How does a protein grip a helical surface made largely of leucine and alanine? Such side chains offer no hydrogen bonds, so recognition there depends on matching nonpolar shapes. That is the problem posed by this DUF3572 family protein from Ahrensiaceae, shown as a sequence that may be just one domain.

Target: MTPLSHTAAEALALAGLARLAADDELLLRFCELTGILSNEMREAATQPNFLPGVLDFYLAHEPDLLDWARGDDFPPEHVMAARYALAPEDMAGMQ

Starting nanobody: QVQLQESGGGLVQAGGSLRLSCAASGNPSLGLSVGWYRQAPGKEREFVAAIIWDLATFYADSVKGRFTISRDNAKNTVYLQMNSLKPEDTAVYYCASIDPRYWGQGTQVTVSS

Folding the sequences together gives this model.
């Protein structure tokens, strides 16, 4: 799997978030799974783990991930690569 | 025709302020999620700020507290208010739609000491 730069990983995570913002059903699922209310989203987005959390949402829901990758014409494996690039401390928690 | 057009750049002394505008035409939905990027000569383009519809805003660490991104839904225009400008902020500033990605042509910001 080809590594993504931090900049490319941020761009992919922002695209995933923009897709959530445009799709009421997808946003509702995101909010239900994360426990973030829609009126709390701006504050939640200030946290460094928020964009990795957007990627984690897609990684946990293969149909949504595949729909996104197909719609934006990129390999779905890029989402895992972006996840590694954005939050290496979470991956390093394996000691 | 789909177009993103930046305006509001110029020359300003350090400590000053500028407001950049990014207007979307042709397809108003492209103005719903917009990012600002900048590129100084000889350097890589870097992220500055993004607004995702009414849901969230994001800032690079280098501009937090000094720059504010906002959107006027009636005008389908995204603004970048830049305060406390430093010579290091000198760059061409680009706006871009986030998904799908389309780029504006850029506007020059020059901050003199």
């Amino acid at each position: 799997m080809t590594p993504l730069s931090h900049t490319a990983a941020e761009a992919l995570a922002l695209a995933g978030l923009a897709r959530l913002a445009a799709d009421d059903e997808l946003l509702l699922r995101f909010c239900e799974l994360t426990g973030i209310l829609s009126n709390e989203m701006r504050e939640a987005a200030t946290q460094p783990n928020f964009l990795p959390g957007v990627l984690d949402f897609y990684l946990a829901h293969e149909p949504d991930l595949l729909d996104w990758a197909r719609g934006d014409d990129f390999p779905p494996e890029h989402v895992m690569a972006a996840r590694y690039a954005l939050a290496p401390e979470d991956m390093a928690g394996m000691q | 025709q789909v177009q993103l057009q930046e305006s509001g750049g110029g020359l300003v002394q350090a400590g000053g302020s500028l407001r950049l505008s990014c207007a979307a035409s042709g397809n108003p939905s492209l103005g719903l999620s917009v990012g600002w990027y900048r590129q100084a000569p000889g350097k890589e383009r870097e992220f500055v700020a993004a607004i995702i519809w009414d849901l969230a805003t994001f800032y690079a660490d280098s501009v937090k507290g000094r720059f504010t991104i906002s959107r006027d839904n009636a005008k389908n225009t995204v603004y970048l208010q830049m305060n406390s400008l430093k010579p290091e902020d000198t760059a061409v500033y680009y706006c871009a739609s986030i998904d799908p990605r389309y780029w504006g042509q850029g506007t020059q910001v020059t901050v003199s000491s």

Every structure is modelled, and every effect comes from comparing predicted interfaces, with nothing measured. Numbering runs sequentially along each chain, without an antibody scheme. Each step changes the template, meaning the best binder so far.

At the outset, the binder's CDR2 loop lays Ile52, Leu55 and Phe58 against the target, while Ile98 and Asp99 reach it from CDR3.

## Step 1: Positions 32 and 98

Does changing leucine 32 to aspartate and isoleucine 98 to valine disrupt association with the target? No, association is predicted to improve. Val98 keeps the target's Leu14 and adds Ala15, while position 32 makes no lasting contact either way. The binder's Ile52 also gains the target's Leu14, though Leu55 lets go of Leu27. The smaller valine may let the surfaces settle together, but neither change is tested alone. This becomes the template.

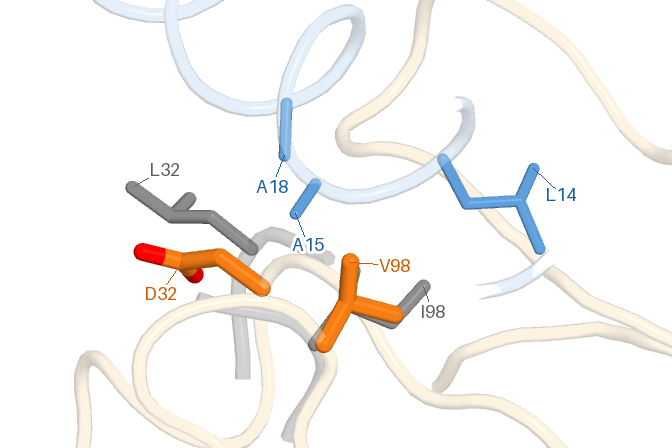
Isoleucine 98 to valine and leucine 32 to aspartate, with target Leu14, Ala15 and Ala18; old side chains are gray, new ones orange and target residues blue. Dashes in these pictures mark polar contacts in a single prediction; a bond that most other predictions lack is treated as absent in the text.

## Step 2: Positions 58 and 98

Would you regret ordering phenylalanine 58 to tyrosine with valine 98 to phenylalanine? Probably; predicted binding gets much worse. Tyr58 hydrogen-bonds to the backbone of the target's Ala45 but stops packing against that residue and Phe50. Phe98 trades the target's Leu14 for Ala18. A new salt bridge from binder Asp54 to target Arg42 apparently cannot make up for the disturbed nonpolar fit.

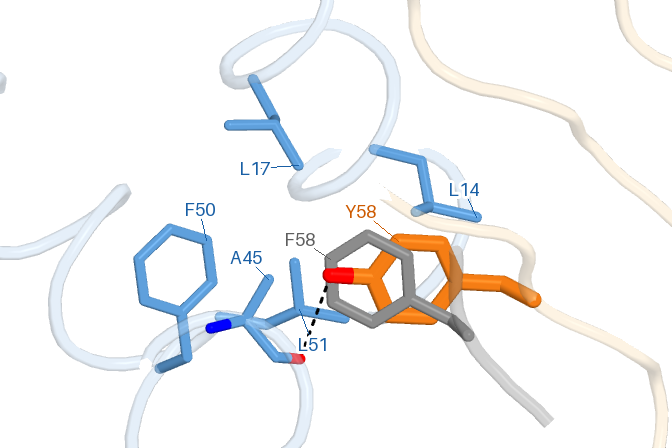
Phenylalanine 58 to tyrosine, with target Leu14, Leu17, Ala45, Phe50 and Leu51.

## Step 3: Positions 52 and 59

True or false: isoleucine 52 to methionine with tyrosine 59 to asparagine would boost affinity. False; predicted affinity falls sharply, and the model cannot place the binder reliably. In the template, Ile52 rests on the target's Leu14, Leu17 and Ala18, whereas Tyr59 has no stable contact. Flexible methionine may fill that spot poorly, though losing the tyrosine could affect the binder's own structure.

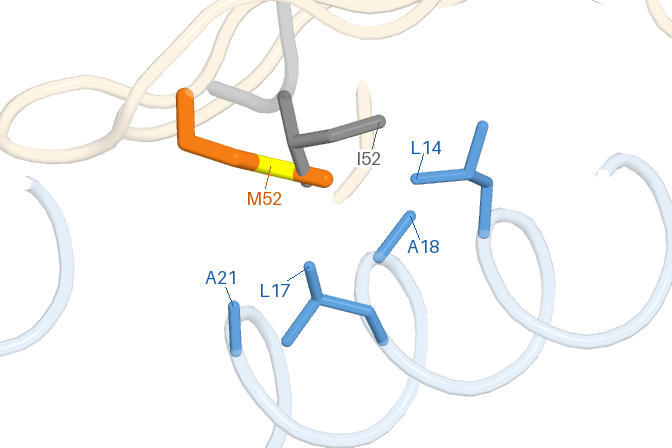
Isoleucine 52 to methionine, with target Leu14, Leu17, Ala18 and Ala21.

## Step 4: Positions 52 and 53

What is your verdict on isoleucine 52 to phenylalanine with tryptophan 53 to isoleucine: tighter, looser or the same? Much looser, by prediction, with no dependable binding arrangement. The template's Trp53 covers the target's Ala21 and Ala22, next to where Ile52 sits. Both replacements are hydrophobic, so shape is the likelier problem, perhaps a ring too bulky for position 52.

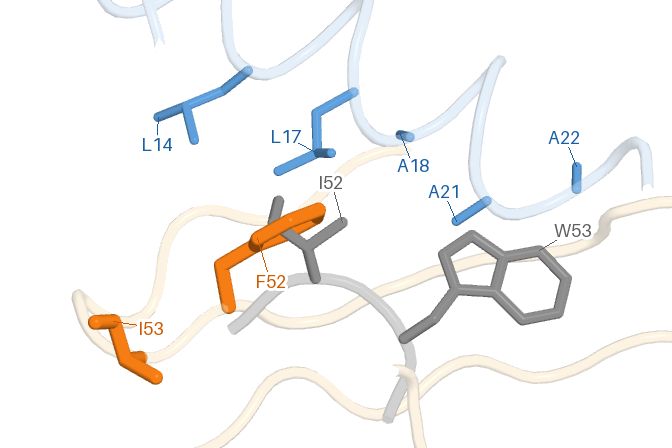
Isoleucine 52 to phenylalanine and tryptophan 53 to isoleucine, with target Leu14, Leu17, Ala18, Ala21 and Ala22.

## Step 5: Positions 55 and 58

How do leucine 55 to glutamine and phenylalanine 58 to methionine affect affinity? Computed affinity decreases greatly, and the binder's placement becomes uncertain. Leu55 normally meets the target's Leu17, Ala21 and Met41, while Phe58 spans Leu14, Leu17, Ala45, Phe50 and Leu51. Putting a polar amide and a flexible chain in their place plausibly undermines the hydrophobic core of the interface.

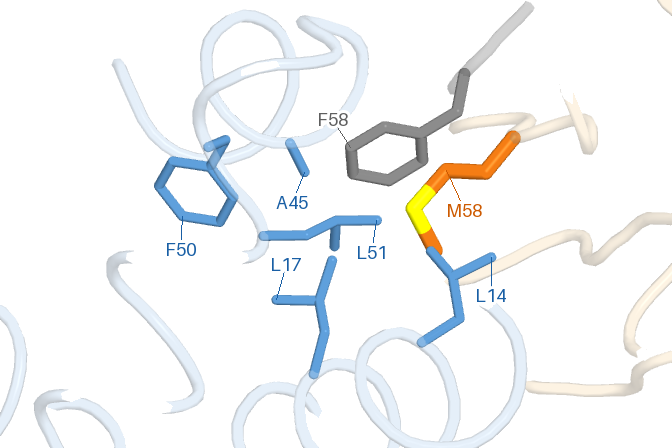
Phenylalanine 58 to methionine, with target Leu14, Leu17, Ala45, Phe50 and Leu51.

## Step 6: Positions 53, 55 and 98

Can you tell how binding shifts, if at all, with tryptophan 53 to aspartate, leucine 55 to tyrosine and valine 98 to isoleucine? It shifts far downward in the model. On the target, Asp53 keeps Ala21 but loses Ala22, Tyr55 loses Leu17, and Ile98 exchanges Leu14 for Ala18. Retreat from the leucines may be the cost, but this variant cannot apportion blame.

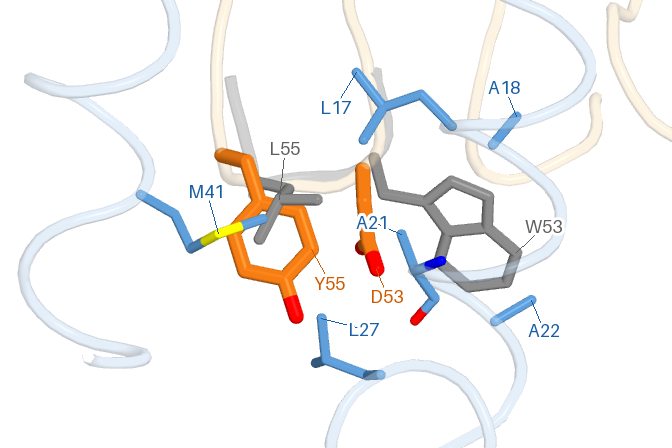
Leucine 55 to tyrosine and tryptophan 53 to aspartate, with target Leu17, Ala21, Ala22 and Met41.

## Step 7: Positions 50, 98 and 99

Do alanine 50 to tyrosine, valine 98 to threonine and aspartate 99 to serine disrupt association? Yes, severely, according to the prediction, which finds no convincing complex. Serine removes a like charge near the target's Asp72, which might be expected to help. However, the binder's Ala50 and Val98 both touch the target's Leu14, and a large ring and a hydroxyl may suit that neighbor badly.

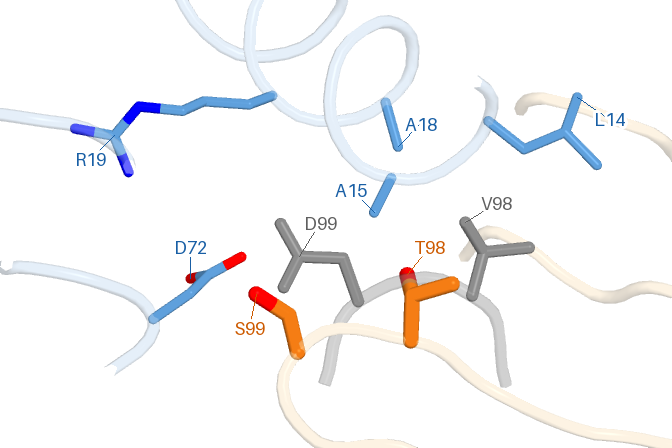
Aspartate 99 to serine and valine 98 to threonine, laid onto the template's pose, with target Leu14, Ala15 and Asp72.

## Step 8: Positions 55 and 58

Is leucine 55 to isoleucine with phenylalanine 58 to leucine an order you would regret? Probably; modelled binding gets worse. Both new residues lose the target's Leu17, and Leu58 also leaves Ala45, though it holds Leu14, Phe50 and Leu51. The binder's Ile52 slips off the target's Leu14 too. Even conservative swaps, made together, seem able to loosen this patch.

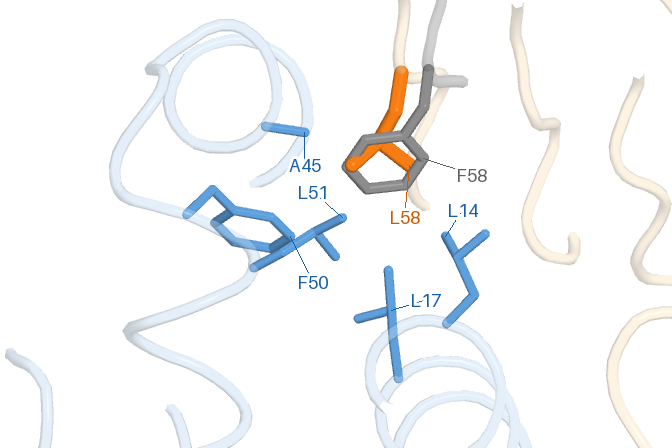
Phenylalanine 58 to leucine, with target Leu14, Leu17, Ala45, Phe50 and Leu51.

## Step 9: Positions 53 and 100

True or false: tryptophan 53 to serine with proline 100 to leucine would raise affinity. True, predicted affinity goes up. Ser53 only grazes the target's Ala21, so the tryptophan's broad cover proves dispensable here. Leu100 reaches the target's Ala11, where proline made no lasting contact, and Leu55 regains the target's Leu27. These gains may outweigh the departures of Val98 from target Leu14 and Asp99 from target Ala15. Both changes enter the template.

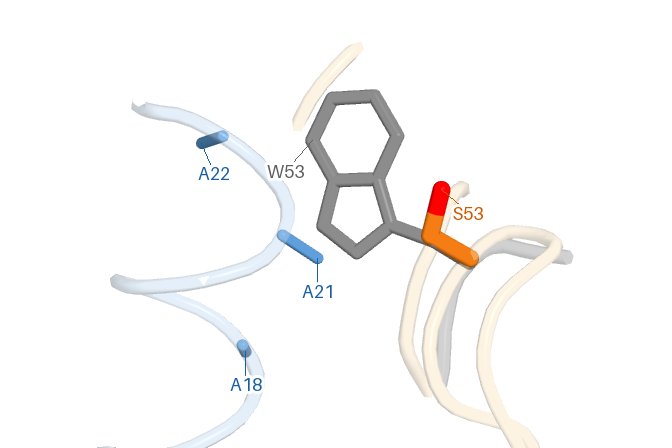
Tryptophan 53 to serine, with target Ala18, Ala21 and Ala22.

## Step 10: Positions 53 and 98

Serine 53 to aspartate with valine 98 to isoleucine: tighter, looser or the same? About the same, as computed, so the template stays. Asp53 leans on the target's Ala21, and Ile98 adds Leu14 to valine's Ala15 contact, without evident benefit. Both residues appeared in step 6, so their tolerance here casts suspicion on that variant's Tyr55, although the templates differ.

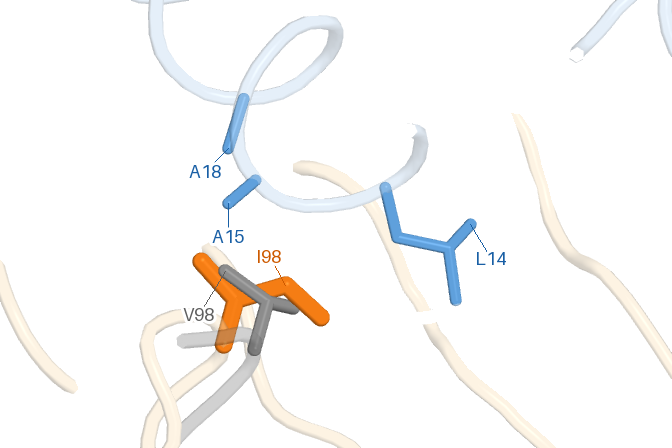
Valine 98 to isoleucine, with target Leu14, Ala15 and Ala18.

## Step 11: Positions 54, 57 and 100

What effect do aspartate 54 to glutamate, threonine 57 to asparagine and leucine 100 to tyrosine have on affinity? Predicted affinity decreases steeply. Glu54 makes a backbone hydrogen bond with the target's Arg42, and Asn57 bonds to it too, where their predecessors merely brushed it. Tyr100 still meets the target's Ala11. These contacts do not explain the loss, but they show that extra hydrogen bonds guarantee nothing.

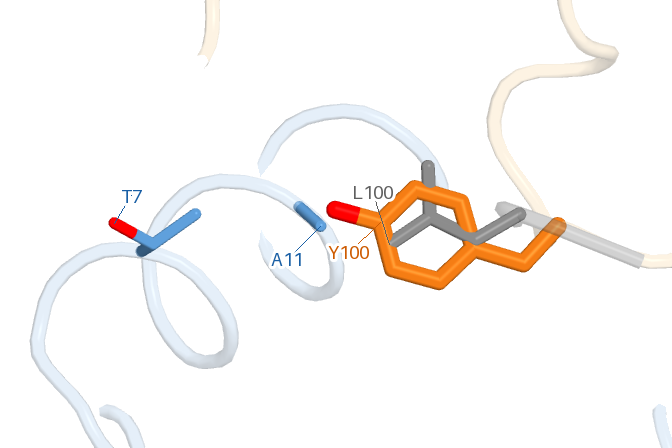
Leucine 100 to tyrosine, with target Thr7 and Ala11.

## Step 12: Positions 33 and 98

How does binding shift, if at all, with serine 33 to glutamine and valine 98 to alanine? The prediction shifts a long way down. Gln33 presses against the target's Ala18 and hydrogen-bonds to its backbone, but Ala98 only skims the helix, and Ile52 loses the target's Leu14. Despite new contacts elsewhere, lengthening one side chain while shortening another may leave the surfaces poorly matched.

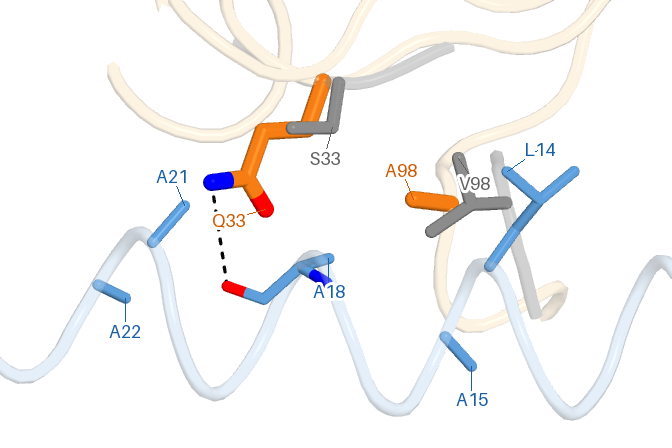
Valine 98 to alanine and serine 33 to glutamine, with target Leu14, Ala15 and Ala18.

## Step 13: Positions 54 and 58

Does pairing aspartate 54 to asparagine with phenylalanine 58 to tyrosine disrupt association? Yes, modelled association suffers badly. Asn54 makes a backbone hydrogen bond with the target's Arg42. As in step 2, Tyr58 gains a bond to the target's Ala45 backbone at the expense of packing with Ala45 and Phe50. Leu55 again loses the target's Ala21, and now Leu27 too. The repetition suggests that the hydroxyl displaces the loop.

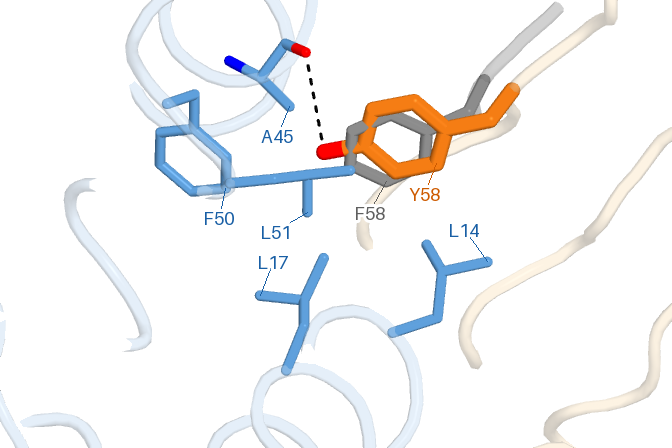
Phenylalanine 58 to tyrosine, with target Leu14, Leu17, Ala45, Phe50 and Leu51.

## Step 14: Positions 30, 31 and 58

Would you regret ordering leucine 30 to isoleucine, glycine 31 to isoleucine and phenylalanine 58 to leucine? No, predicted binding improves. Leu58 gives up the target's Leu17 but keeps Leu14, Ala45, Phe50 and Leu51. The binder's framework gains contacts: Tyr37 touches target Thr7, Arg45 makes a backbone hydrogen bond with that threonine, and Phe47 meets target Glu10.

Neither new isoleucine steadily touches the target, so any contribution is presumably indirect, through the shape of CDR1. Unlike in step 8, Leu58 has Leu55 beside it, which may explain why it is accommodated. The template takes all three changes.

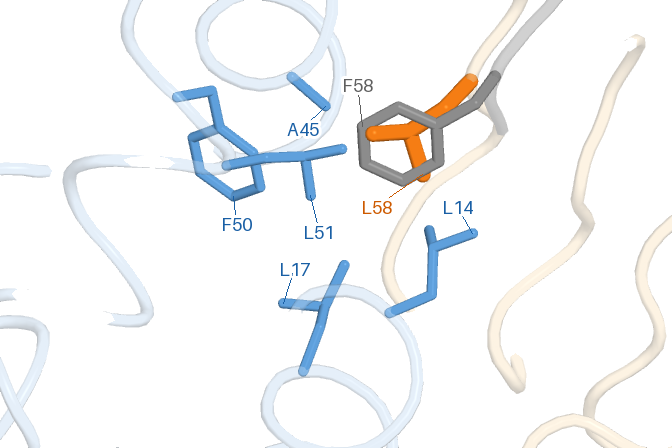
Phenylalanine 58 to leucine, with target Leu14, Leu17, Ala45, Phe50 and Leu51.

## Step 15: Positions 50 and 55

True or false: alanine 50 to tyrosine with leucine 55 to tyrosine would strengthen binding. False; computed affinity plunges, leaving no trustworthy pose. Ala50 lies against the target's Leu14, and Leu55 nestles among its Leu17, Ala21, Leu27 and Met41. Each tyrosine has already appeared in a losing variant, consistent with too little room for these rings.

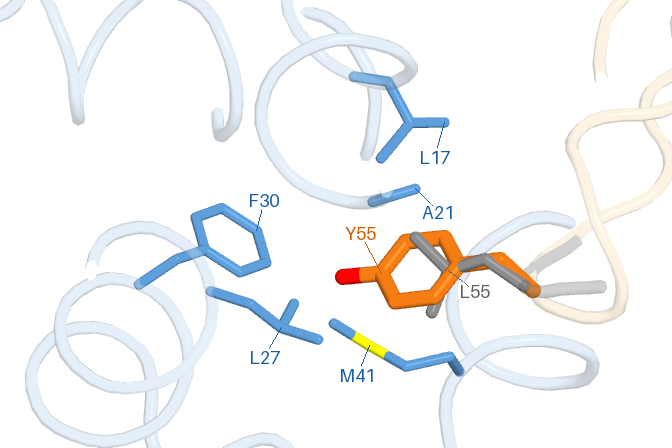
Leucine 55 to tyrosine, with target Leu17, Ala21, Leu27, Phe30 and Met41.

## Step 16: Positions 52 and 58

Your verdict on isoleucine 52 to phenylalanine with leucine 58 to valine: tighter, looser or the same? Far looser in the prediction, with no settled docking. Phenylalanine may crowd the target's Leu14, Leu17 and Ala18, as suspected in step 4, while valine may be too short to span the target's Ala45, Phe50 and Leu51.

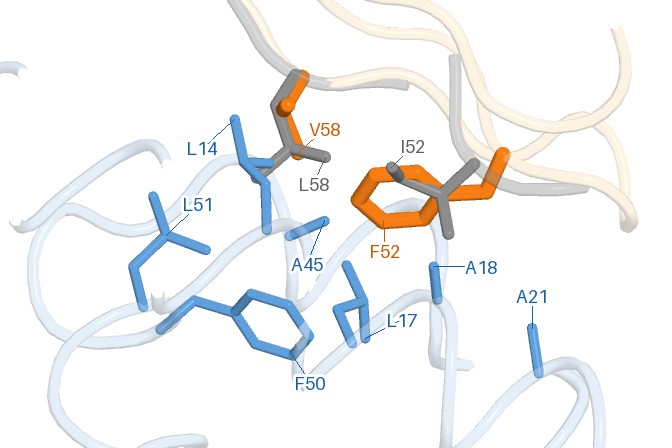
Leucine 58 to valine and isoleucine 52 to phenylalanine, laid onto the template's pose, with target Leu14, Leu17, Ala18, Ala45, Phe50 and Leu51.

## Step 17: Positions 33, 50 and 53

How would you evaluate serine 33 to glycine, alanine 50 to serine and serine 53 to valine? Predicted affinity decreases heavily, and the binder's position is unresolved. The original serines only lightly touch the target's Ala18 and Ala21, while Ala50 meets Leu14. A hydroxyl beside that leucine may be unwelcome, and glycine may loosen the binder's backbone, but the cause remains open.

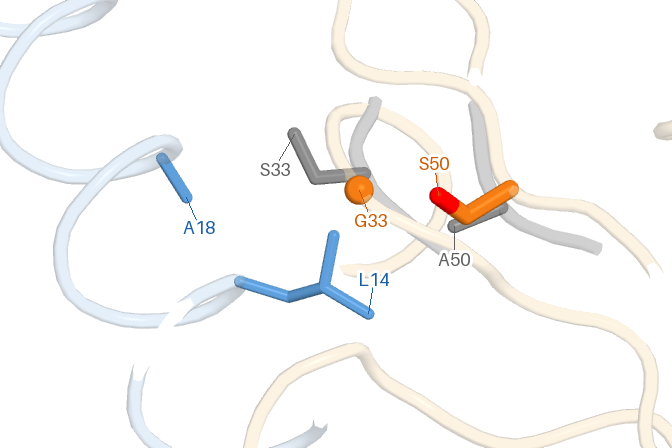
Alanine 50 to serine and serine 33 to glycine, with target Leu14 and Ala18.

## Step 18: Positions 54 and 98

Can you say which way binding moves, if at all, with aspartate 54 to serine and valine 98 to glutamine? It moves downward in the model. Ser54 preserves the backbone hydrogen bond with the target's Arg42, though without aspartate's complementary charge. Val98 touches the target's Leu14 and Ala18 in this template, and Gln98 retains only Ala18. A polar amide probably suits that nonpolar surface less well.

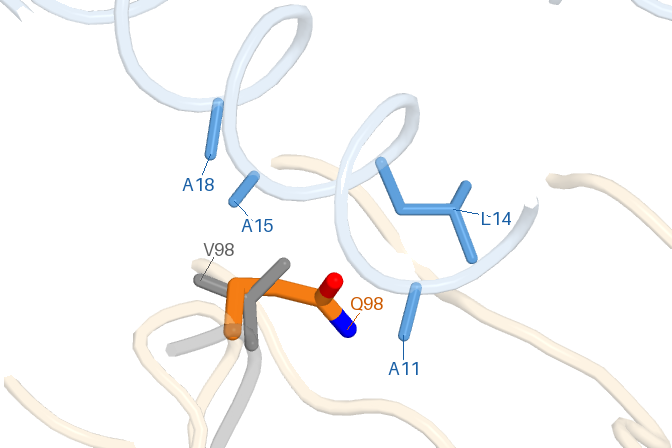
Valine 98 to glutamine, with target Ala11, Leu14, Ala15 and Ala18.

## Step 19: Positions 52 and 55

Do isoleucine 52 to proline and leucine 55 to proline disrupt association? Yes, drastically by prediction, and no credible complex emerges. The original side chains cover the target's Leu14, Leu17, Ala18, Ala21, Leu27 and Met41. Prolines have less reach and constrain the backbone, so they probably spoil both the packing and the shape of CDR2.

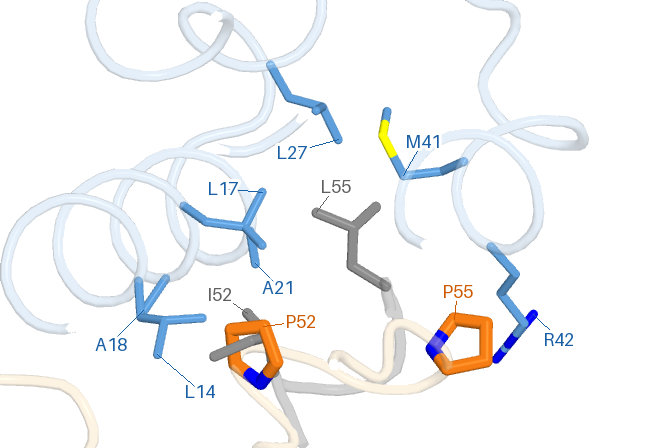
Isoleucine 52 to proline and leucine 55 to proline, laid onto the template's pose, with target Leu14, Leu17, Ala18, Ala21, Leu27 and Met41.

## What this target wants

The best design is the template from step 14, which also carries the changes from steps 1 and 9. Its interface is modelled with confidence, and it is predicted to bind far better than the starting nanobody.

Final nanobody: QVQLQESGGGLVQAGGSLRLSCAASGNPSIIDSVGWYRQAPGKEREFVAAIISDLATLYADSVKGRFTISRDNAKNTVYLQMNSLKPEDTAVYYCASVDLRYWGQGTQVTVSS

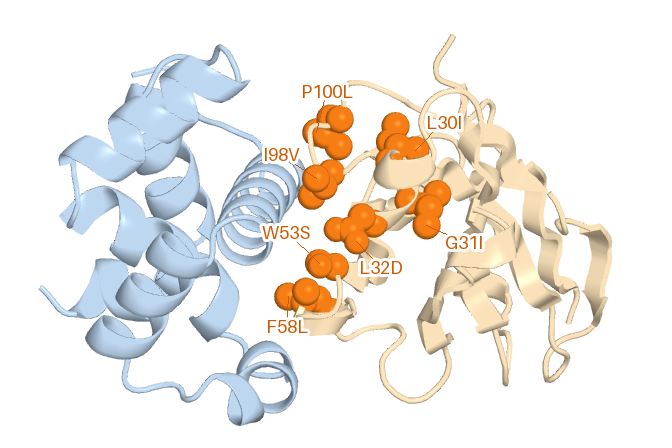
The whole final complex, with the target pale blue, the binder pale orange and side chains that differ from the start as orange spheres.

The predictions favor a close-fitting nonpolar CDR2. Keep Ala50 against the target's Leu14, Ile52 over its Leu14, Leu17 and Ala18, and Leu55 among its Leu17, Ala21, Leu27 and Met41. Every variant replacing one of these loses ground, though always alongside other changes. Position 58 suits leucine or phenylalanine, reaching the target's Ala45, Phe50 and Leu51.

In CDR3, the models favor valine or isoleucine at 98 and leucine at 100, facing the target helix from Ala11 to Ala18. Position 53 can be small and polar. Around this core, binder Asp54 bonds to target Arg42, binder Lys64 to the backbone of target Thr46, and the framework meets target Thr7 and Glu10.

The predictions discourage large rings at binder positions 50, 52, 55 and 98, tyrosine at 58, prolines at 52 and 55, and polar side chains against the target's leucines. Above all, they favor preserving nonpolar fit over trading it for another hydrogen bond.